# Side-chain edits in a minibinder against a putative bacterial endonuclease

The target is a putative bacterial endonuclease.

Target sequence: MFYVYILFSSSLEKYYVGYTENVSIRLNQHNAGKGNYTSKGVPWILITIVECTSRSSAAQLELKIKKRGIKRYLQDQGLV

Starting binder sequence: DLEEDKEVLREALKGLTKRQFKSFKEAVKIFFRSKVKLAIITRKDGEPYIMKKENFKKVAKEVFKEFDEEFKELENQ

A model of the two together, with the target as the first chain:
Amino acid sequence: MFYVYILFSSSLEKYYVGYTENVSIRLNQHNAGKGNYTSKGVPWILITIVECTSRSSAAQLELKIKKRGIKRYLQDQGLV
Amino acid sequence: DLEEDKEVLREALKGLTKRQFKSFKEAVKIFFRSKVKLAIITRKDGEPYIMKKENFKKVAKEVFKEFDEEFKELENQ
Repeated sequence: MFYVYILFSSSLEKYYVGYTENVSIRLNQHNAGKGNYTSKGVPWILITIVECTSRSSAAQLELKIKKRGIKRYLQDQGLV
Repeated sequence: DLEEDKEVLREALKGLTKRQFKSFKEAVKIFFRSKVKLAIITRKDGEPYIMKKENFKKVAKEVFKEFDEEFKELENQ
């Protein structure tokens, strides 16, 4: 099972989209002192998750969201 | 427990400008409309903090009110 996830950083005022098999591990990687980039973006809050049955469908959804613009995608989903 | 949940949220909002705080509240509204049942907040130098969505709704209501009042005081200076 793969997950497409969207995060928001209040300090950067930025949305982020990625995909992963394990959201918990990926969020720890964002926090784990991965240089000064990710520490500058904390706190990140999880906004939404979409379950996908394959890596390919998750990658396709991630790309769709990036091309549309994350906030516009959220509007399309009725979340904004 | 709700007191720890509040402290984590206060720490996450600490030092934000008024604009950043408003953006955070907008993002939280989006989260509330989503199907995700857990609030997950990353922290500086720490493990992600996880709480039930219903608990987050309760503590966010109180903590956001505290910060709204704090920003109003700053505007009156």

All structures and reported effects on binding are computational estimates rather than measurements.

## Binder helix 2 and strand 1

In trial 1, Q20E is predicted to be unfavorable for binding to the target. Gln20, in binder helix 2, hydrogen-bonds to the backbone of target Ser11 and lies against target Glu13. Glutamate gives up these contacts and rests on target Ser10. It has no amide to donate a hydrogen bond and brings a negative charge near Glu13, which may be costly with the neighboring side chains of the starting design. That design is retained.

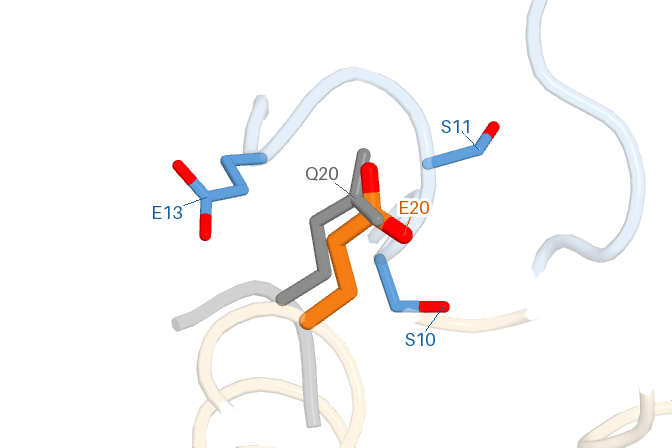
Q20E is shown with the old side chain in gray, the new one in orange, and target Ser10, Ser11 and Glu13 in blue. These views use one predicted model apiece and draw its polar contacts as dashes; only those that persist from model to model count as bonds in the text.

In this binder, I41F (trial 2) reduces predicted binding. Ile41, in binder strand 1, only grazes target Pro43, Trp44 and Ile45, and phenylalanine finds no stable contact there. Binder Ala12, Lys44 and Gly46 also lose their respective contacts with target Pro43, Val42 and Asn31. The larger ring may disturb the seating of the strand and the loop after it, and the edit is dropped.

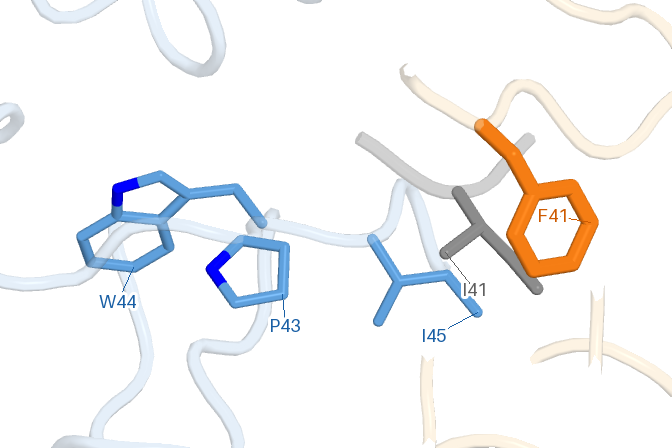
I41F is shown with target Pro43, Trp44 and Ile45.

Following I30E in trial 3, computed binding to the target is greatly reduced. Ile30, in binder helix 2, sits among target Ile47, Leu74, Leu79 and Val80. The variant cannot be placed reliably on the target, so its contacts are unknown. A likely cause is the cost of removing water from a carboxylate in a hydrophobic patch that offers it no compensating charge. Ile30 stays.

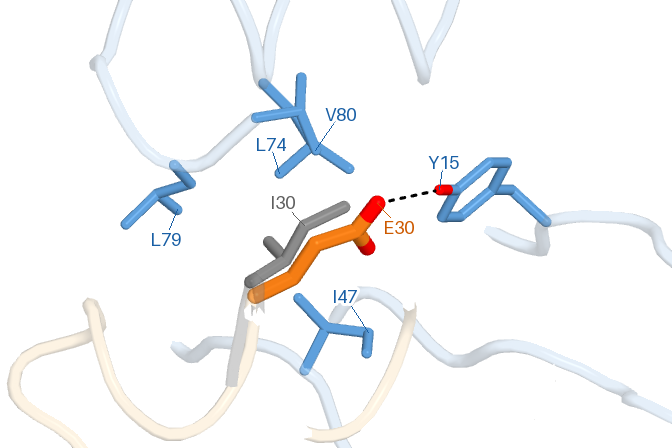
I30E is shown with target Tyr15, Ile47, Leu74, Leu79 and Val80.

In trial 4, S23K/F24Y/F31K is predicted to be strongly unfavorable. All three positions lie in binder helix 2. Ser23 touches target Phe8 and hydrogen-bonds to target Glu13, Phe24 meets target Ser10 and Ile45, and Phe31 rests on target Ile47. No dependable bound structure emerges for the variant. Added polarity opposite the target's isoleucines is a plausible cause, but this trial cannot separate the edits. The starting design remains the best design so far.

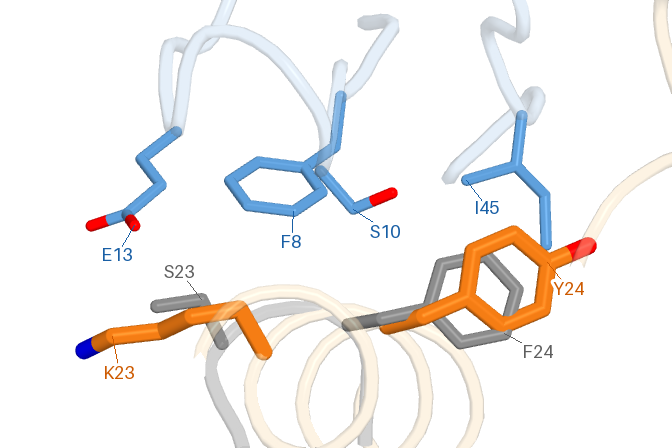
S23K and F24Y are shown with target Phe8, Ser10, Glu13 and Ile45.

## The binder's loops and the strand pairing

In this binder, L16F (trial 5) boosts predicted binding. Leu16, in the binder loop before helix 2, touches target Ser10. Phenylalanine keeps that contact and also reaches target Pro43. Aromatic rings stack well against proline, which may account for the gain. Nearby hydrogen bonds rearrange too: binder Ser23 switches from target Glu13 to Ser10, and binder Gln20 and Phe24 gain backbone hydrogen bonds with the same serine. L16F is carried forward.

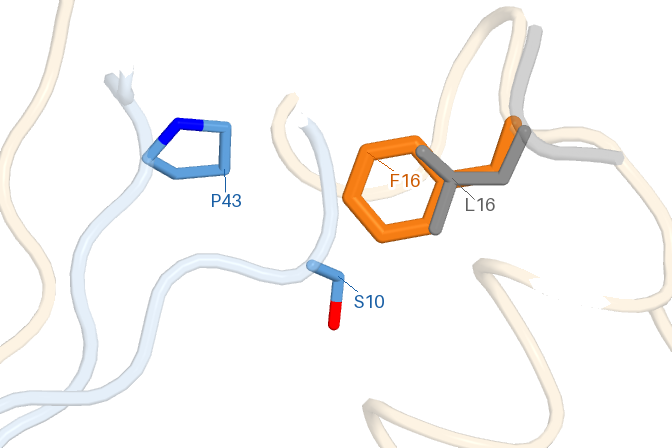
L16F is shown with target Ser10 and Pro43.

Following F24Y/V36N/P48A in trial 6, modelled binding falls sharply. Beforehand, binder Phe24 contacts target Ser10 and Ile45. In the binder's loops, Val36 lies against target Thr48 and Ile49, and Pro48 against target Leu27 and Asn28. The variant has no trustworthy placement. The edits make two nonpolar side chains more polar and remove a proline that probably stiffens its loop, and any of these changes could contribute. None is kept.

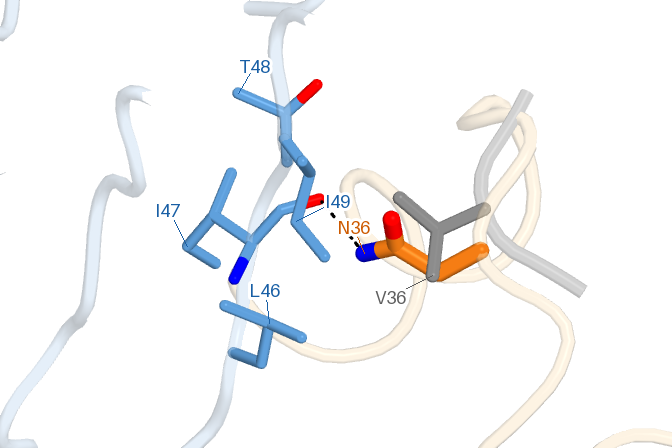
V36N is shown with target Leu46, Ile47, Thr48 and Ile49.

In trial 7, V36N alone is computed to be strongly unfavorable. Again the bound arrangement is uncertain. The branched hydrocarbon of binder Val36 seems to suit the strand surface at target Thr48 and Ile49 better than a polar amide of similar size. This edit would be enough to explain the preceding loss, although that does not show its companions to be harmless. The L16F design remains the best design so far.

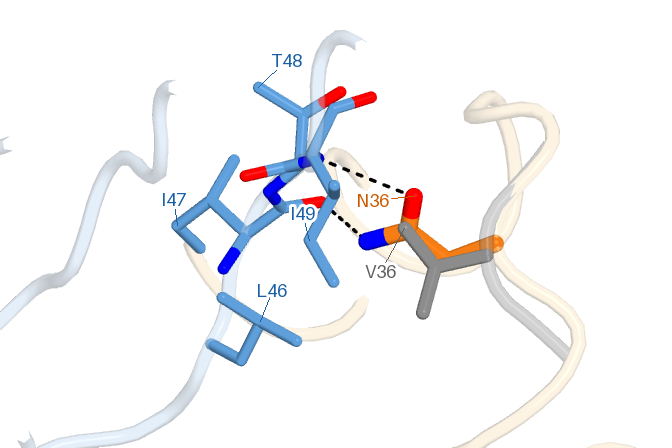
The single edit V36N is shown beside target Leu46, Ile47, Thr48 and Ile49.

In this binder, A12I/Q20E/I40Y (trial 8) is expected to boost binding. Ile12, in binder helix 1, meets target Pro43 as alanine does, but offers more nonpolar surface. Binder Glu20 loses the glutamine's hydrogen bond to the backbone of target Ser11, yet stays against Ser10 and Ser11. Tyr40, in binder strand 1, preserves the contacts with target Leu27 and Leu46 and the main-chain pairing with Leu46.

Elsewhere, binder Ile41 settles against target Ile45 and binder Pro48 against target Asn31, while binder Thr42 loses its hydrogen bond to Asn31. Fuller packing at positions 12 and 40 may help, but no edit can be credited from this trial. All three are carried forward, including Q20E, which was predicted to be unfavorable alone in the starting design.

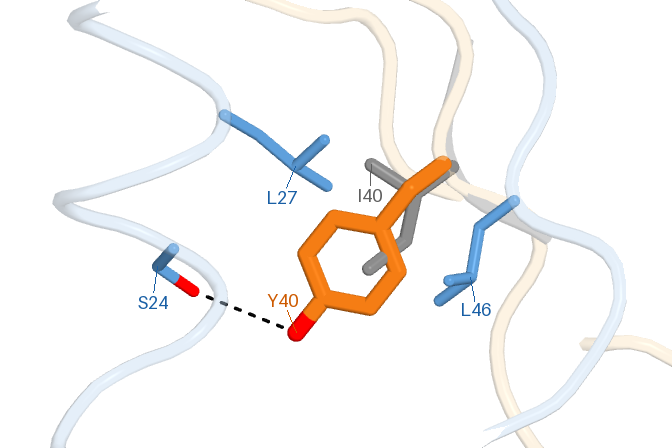
I40Y is shown with target Ser24, Leu27 and Leu46.

Following V36N on this new background in trial 9, predicted binding is greatly reduced. This time the contacts can be read. Binder Asn36 remains against target Thr48 and Ile49 and adds hydrogen bonds to the backbone of target Ile47 and Ile49. However, binder Ser34 comes away from target Thr48, and binder Glu20 and Ser23 lose hydrogen bonds to target Ser10. The new bonds probably fail to repay the cost of taking the amide out of water. Val36 is retained.

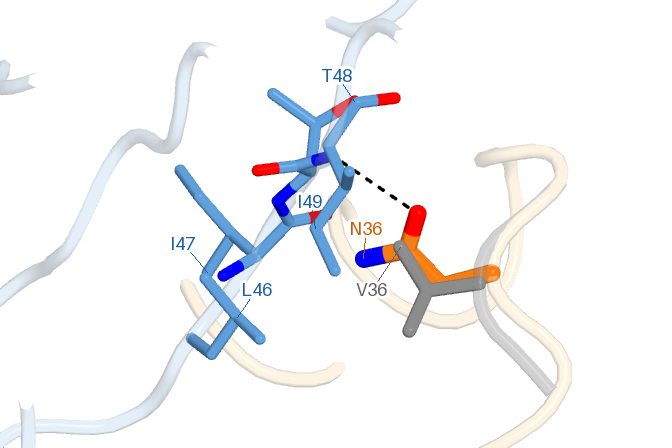
V36N is shown next to target Leu46, Ile47, Thr48 and Ile49.

## The binding face of helix 2

In trial 10, F31A is predicted to be highly unfavorable for binding. In the best design so far, binder Phe31 makes only glancing contact with target Leu46 and Ile47, yet the alanine variant yields no reliable complex. Direct contacts do not explain so large a loss. The ring may support the binder's own fold and hold helix 2 in place, a role a methyl group would fill poorly. Phe31 stays.

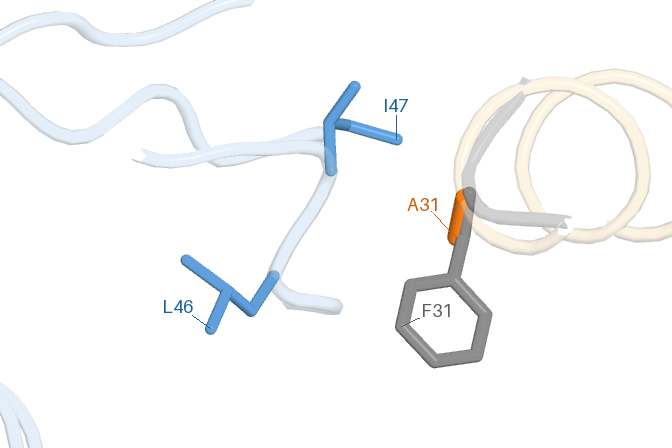
F31A is shown with target Leu46 and Ile47.

In this binder, F24Y (trial 11) greatly reduces computed binding. Binder Phe24 rests on target Ile45 and has a backbone hydrogen bond with target Ser10. Tyrosine loses these interactions and simply lies against Ser10, while binder Ser23 also loses its hydrogen bond to that residue. The site appears to accommodate the added hydroxyl poorly, through either its bulk or its polarity. The edit is dropped.

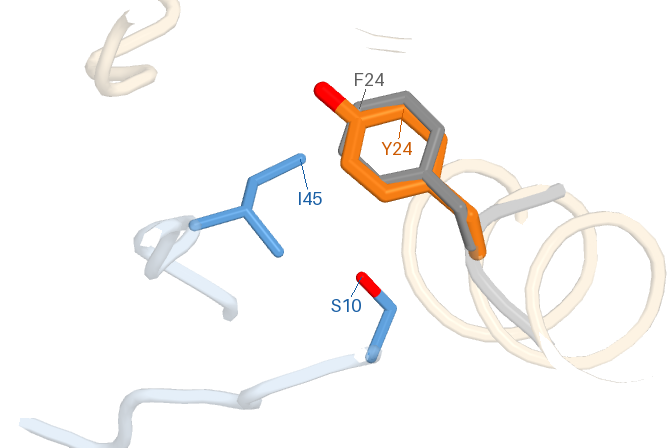
F24Y is shown with target Ser10 and Ile45.

Following S23K in trial 12, predicted binding to the target is enhanced. Binder Ser23 touches target Phe8 and hydrogen-bonds to target Ser10, whereas the longer lysine extends across Phe8, Ser10 and Glu13. Its methylene chain offers more packing surface, and its positive charge may complement Glu13, although no salt bridge from it is modelled. These features apparently outweigh the hydrogen bonds to Ser10 lost at binder positions 20, 23 and 24. S23K is carried forward. The result suggests that the loss in trial 4 owes more to the phenylalanine edits, though the backgrounds differ.

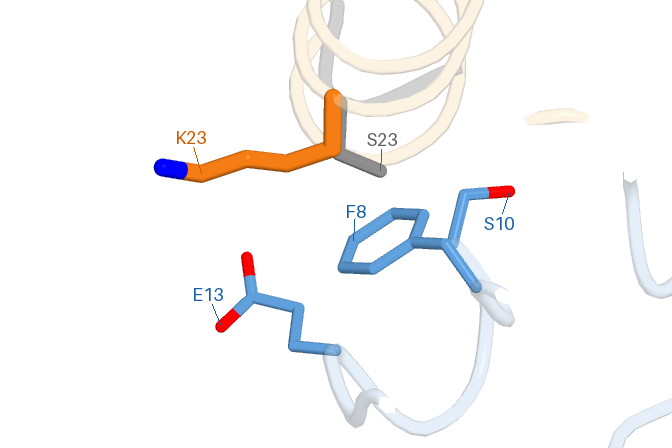
S23K is shown with target Phe8, Ser10 and Glu13.

## The loop facing target Asn31

In trial 13, G46T/E47L/P48A is modelled as strongly unfavorable. These positions lie in the binder loop after strand 1. Gly46 makes a backbone hydrogen bond with target Asn31, Glu47 brushes that residue, and Pro48 leans on it. The variant's position on the target is unresolved. Glycine permits unusual backbone angles and proline restricts them, so replacing both may reshape the loop, but the individual effects are unknown. All three edits are discarded.

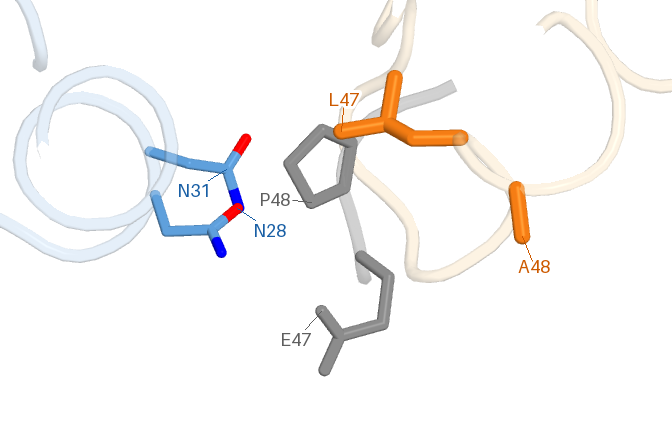
E47L and P48A are shown with target Asn28 and Asn31, with the variant laid onto the earlier design's pose.

In this binder, R43L (trial 14) sharply reduces predicted binding. Binder residue 43, in the same loop, keeps its backbone hydrogen bond with target Asn31 as either arginine or leucine. The changes lie elsewhere: binder Ile12 leaves target Pro43 and binder Pro48 leaves target Asn31, while binder Phe31, Thr42 and Phe56 gain contacts. This mixed exchange does not clearly explain the size of the loss. Arg43 is retained.

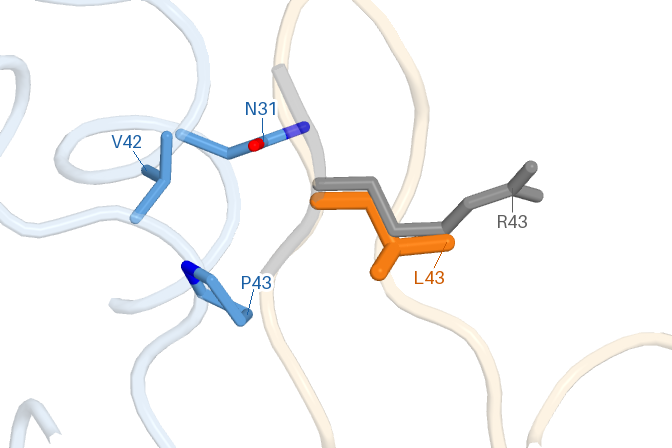
R43L is shown with target Asn31, Val42 and Pro43.

## The surface around target Ser10 and Glu13

Following I12F/R19E/F24E in trial 15, computed binding is much weaker. In the best design so far, binder Ile12 contacts target Pro43, binder Arg19 in helix 2 forms a salt bridge with target Glu13, and binder Phe24 covers target Ile45. No credible bound arrangement is found for the variant. Charge repulsion at position 19, a carboxylate against a hydrophobic surface at position 24 and crowding at position 12 are all possible causes. The set is dropped.

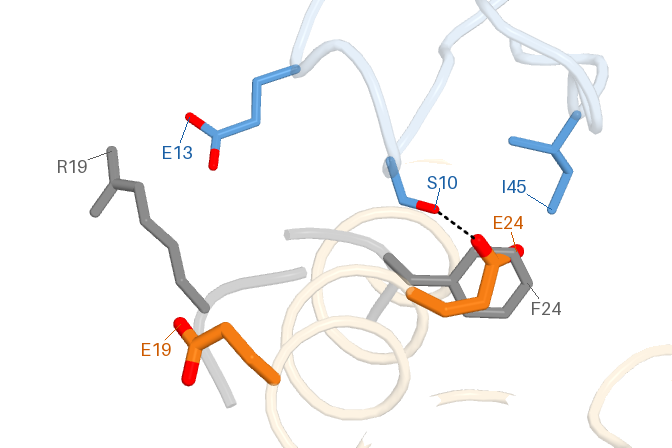
R19E and F24E are shown with target Ser10, Glu13 and Ile45.

In trial 16, F24Y, now beside binder Lys23, is predicted to be strongly unfavorable. As in trial 11, the ring leaves target Ile45 for target Ser10. Binder Arg43, Gly46 and Pro48 also lose their contacts with target Asn31, although binder Thr42 gains a hydrogen bond to it. The same shift on two backgrounds supports the inference that a nonpolar ring against Ile45 matters. Phe24 stays.

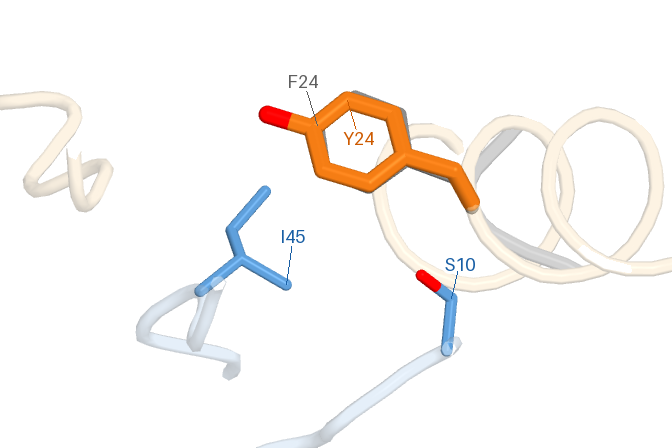
F24Y is shown beside target Ser10 and Ile45.

In this binder, E20Q (trial 17) greatly reduces modelled binding. Binder Glu20 rests on target Ser11, while the restored glutamine only skims target Ser10, Ser11 and Glu13. Binder Lys23 loses contact with target Phe8 and Ser10, and binder Phe16 moves from target Pro43 to Ser10. Glu20 lies about one helical turn from Lys23 and may orient it by charge attraction. That would also fit trial 1, where glutamate has no lysine at position 23 to pair with. Glu20 is retained.

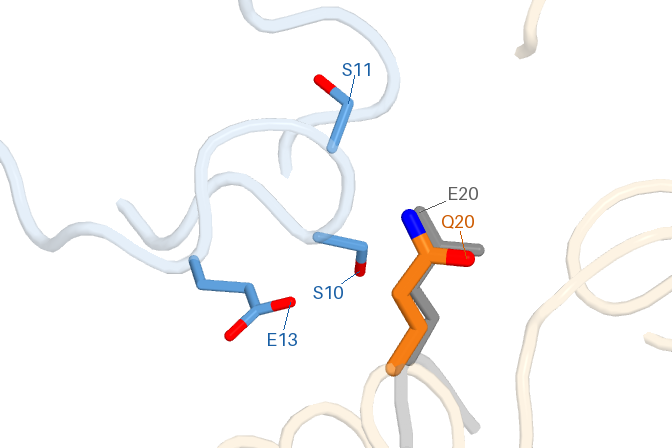
E20Q is shown with target Ser10, Ser11 and Glu13.

## The whole interface

The best design overall comes from trial 12 and carries A12I/L16F/Q20E/S23K/I40Y. It is predicted to bind far better than the starting design, and its interface is modelled with confidence.

Final binder sequence: DLEEDKEVLREILKGFTKREFKKFKEAVKIFFRSKVKLAYITRKDGEPYIMKKENFKKVAKEVFKEFDEEFKELENQ

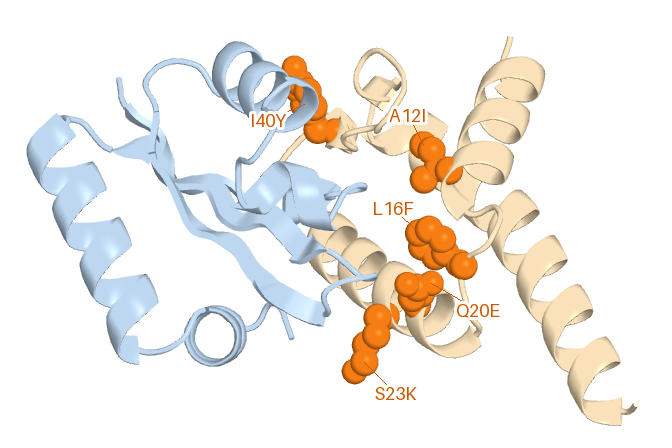
The final complex is shown with the target in pale blue, the binder in pale orange, and the side chains that differ from the start as orange spheres.

The predictions favor a binder that covers the target's hydrophobic strand surface with nonpolar side chains. Binder Phe24 meets target Ile45, binder Ile30 sits among target Ile47, Leu79 and Val80, and binder Val36 lies on target Thr48 and Ile49. Alongside these, binder Tyr40 and Thr42 pair through their backbones with target Leu46 and Trp44. At target Pro43, an aromatic ring is preferred to leucine at binder position 16. Binder Ile12 and Tyr40 are supported only as part of a combined edit.

Around target Phe8 to Glu13, the predictions favor long, charged side chains on the binder: Arg19 for the salt bridge, Lys23 to span the surface, and Glu20 in the company of that lysine and the other retained edits. They also favor keeping binder Phe31, Ile41 and Arg43 despite their modest direct contacts, along with the glycine and proline of the loop facing target Asn31.

The changes to avoid, by these predictions, are a hydroxyl on the ring at binder position 24, a negative charge at 30, truncation at 31, a polar amide at 36, a bulky ring at 41 and leucine at 43. On this surface, well-fitted packing generally appears to count for more than added hydrogen bonds.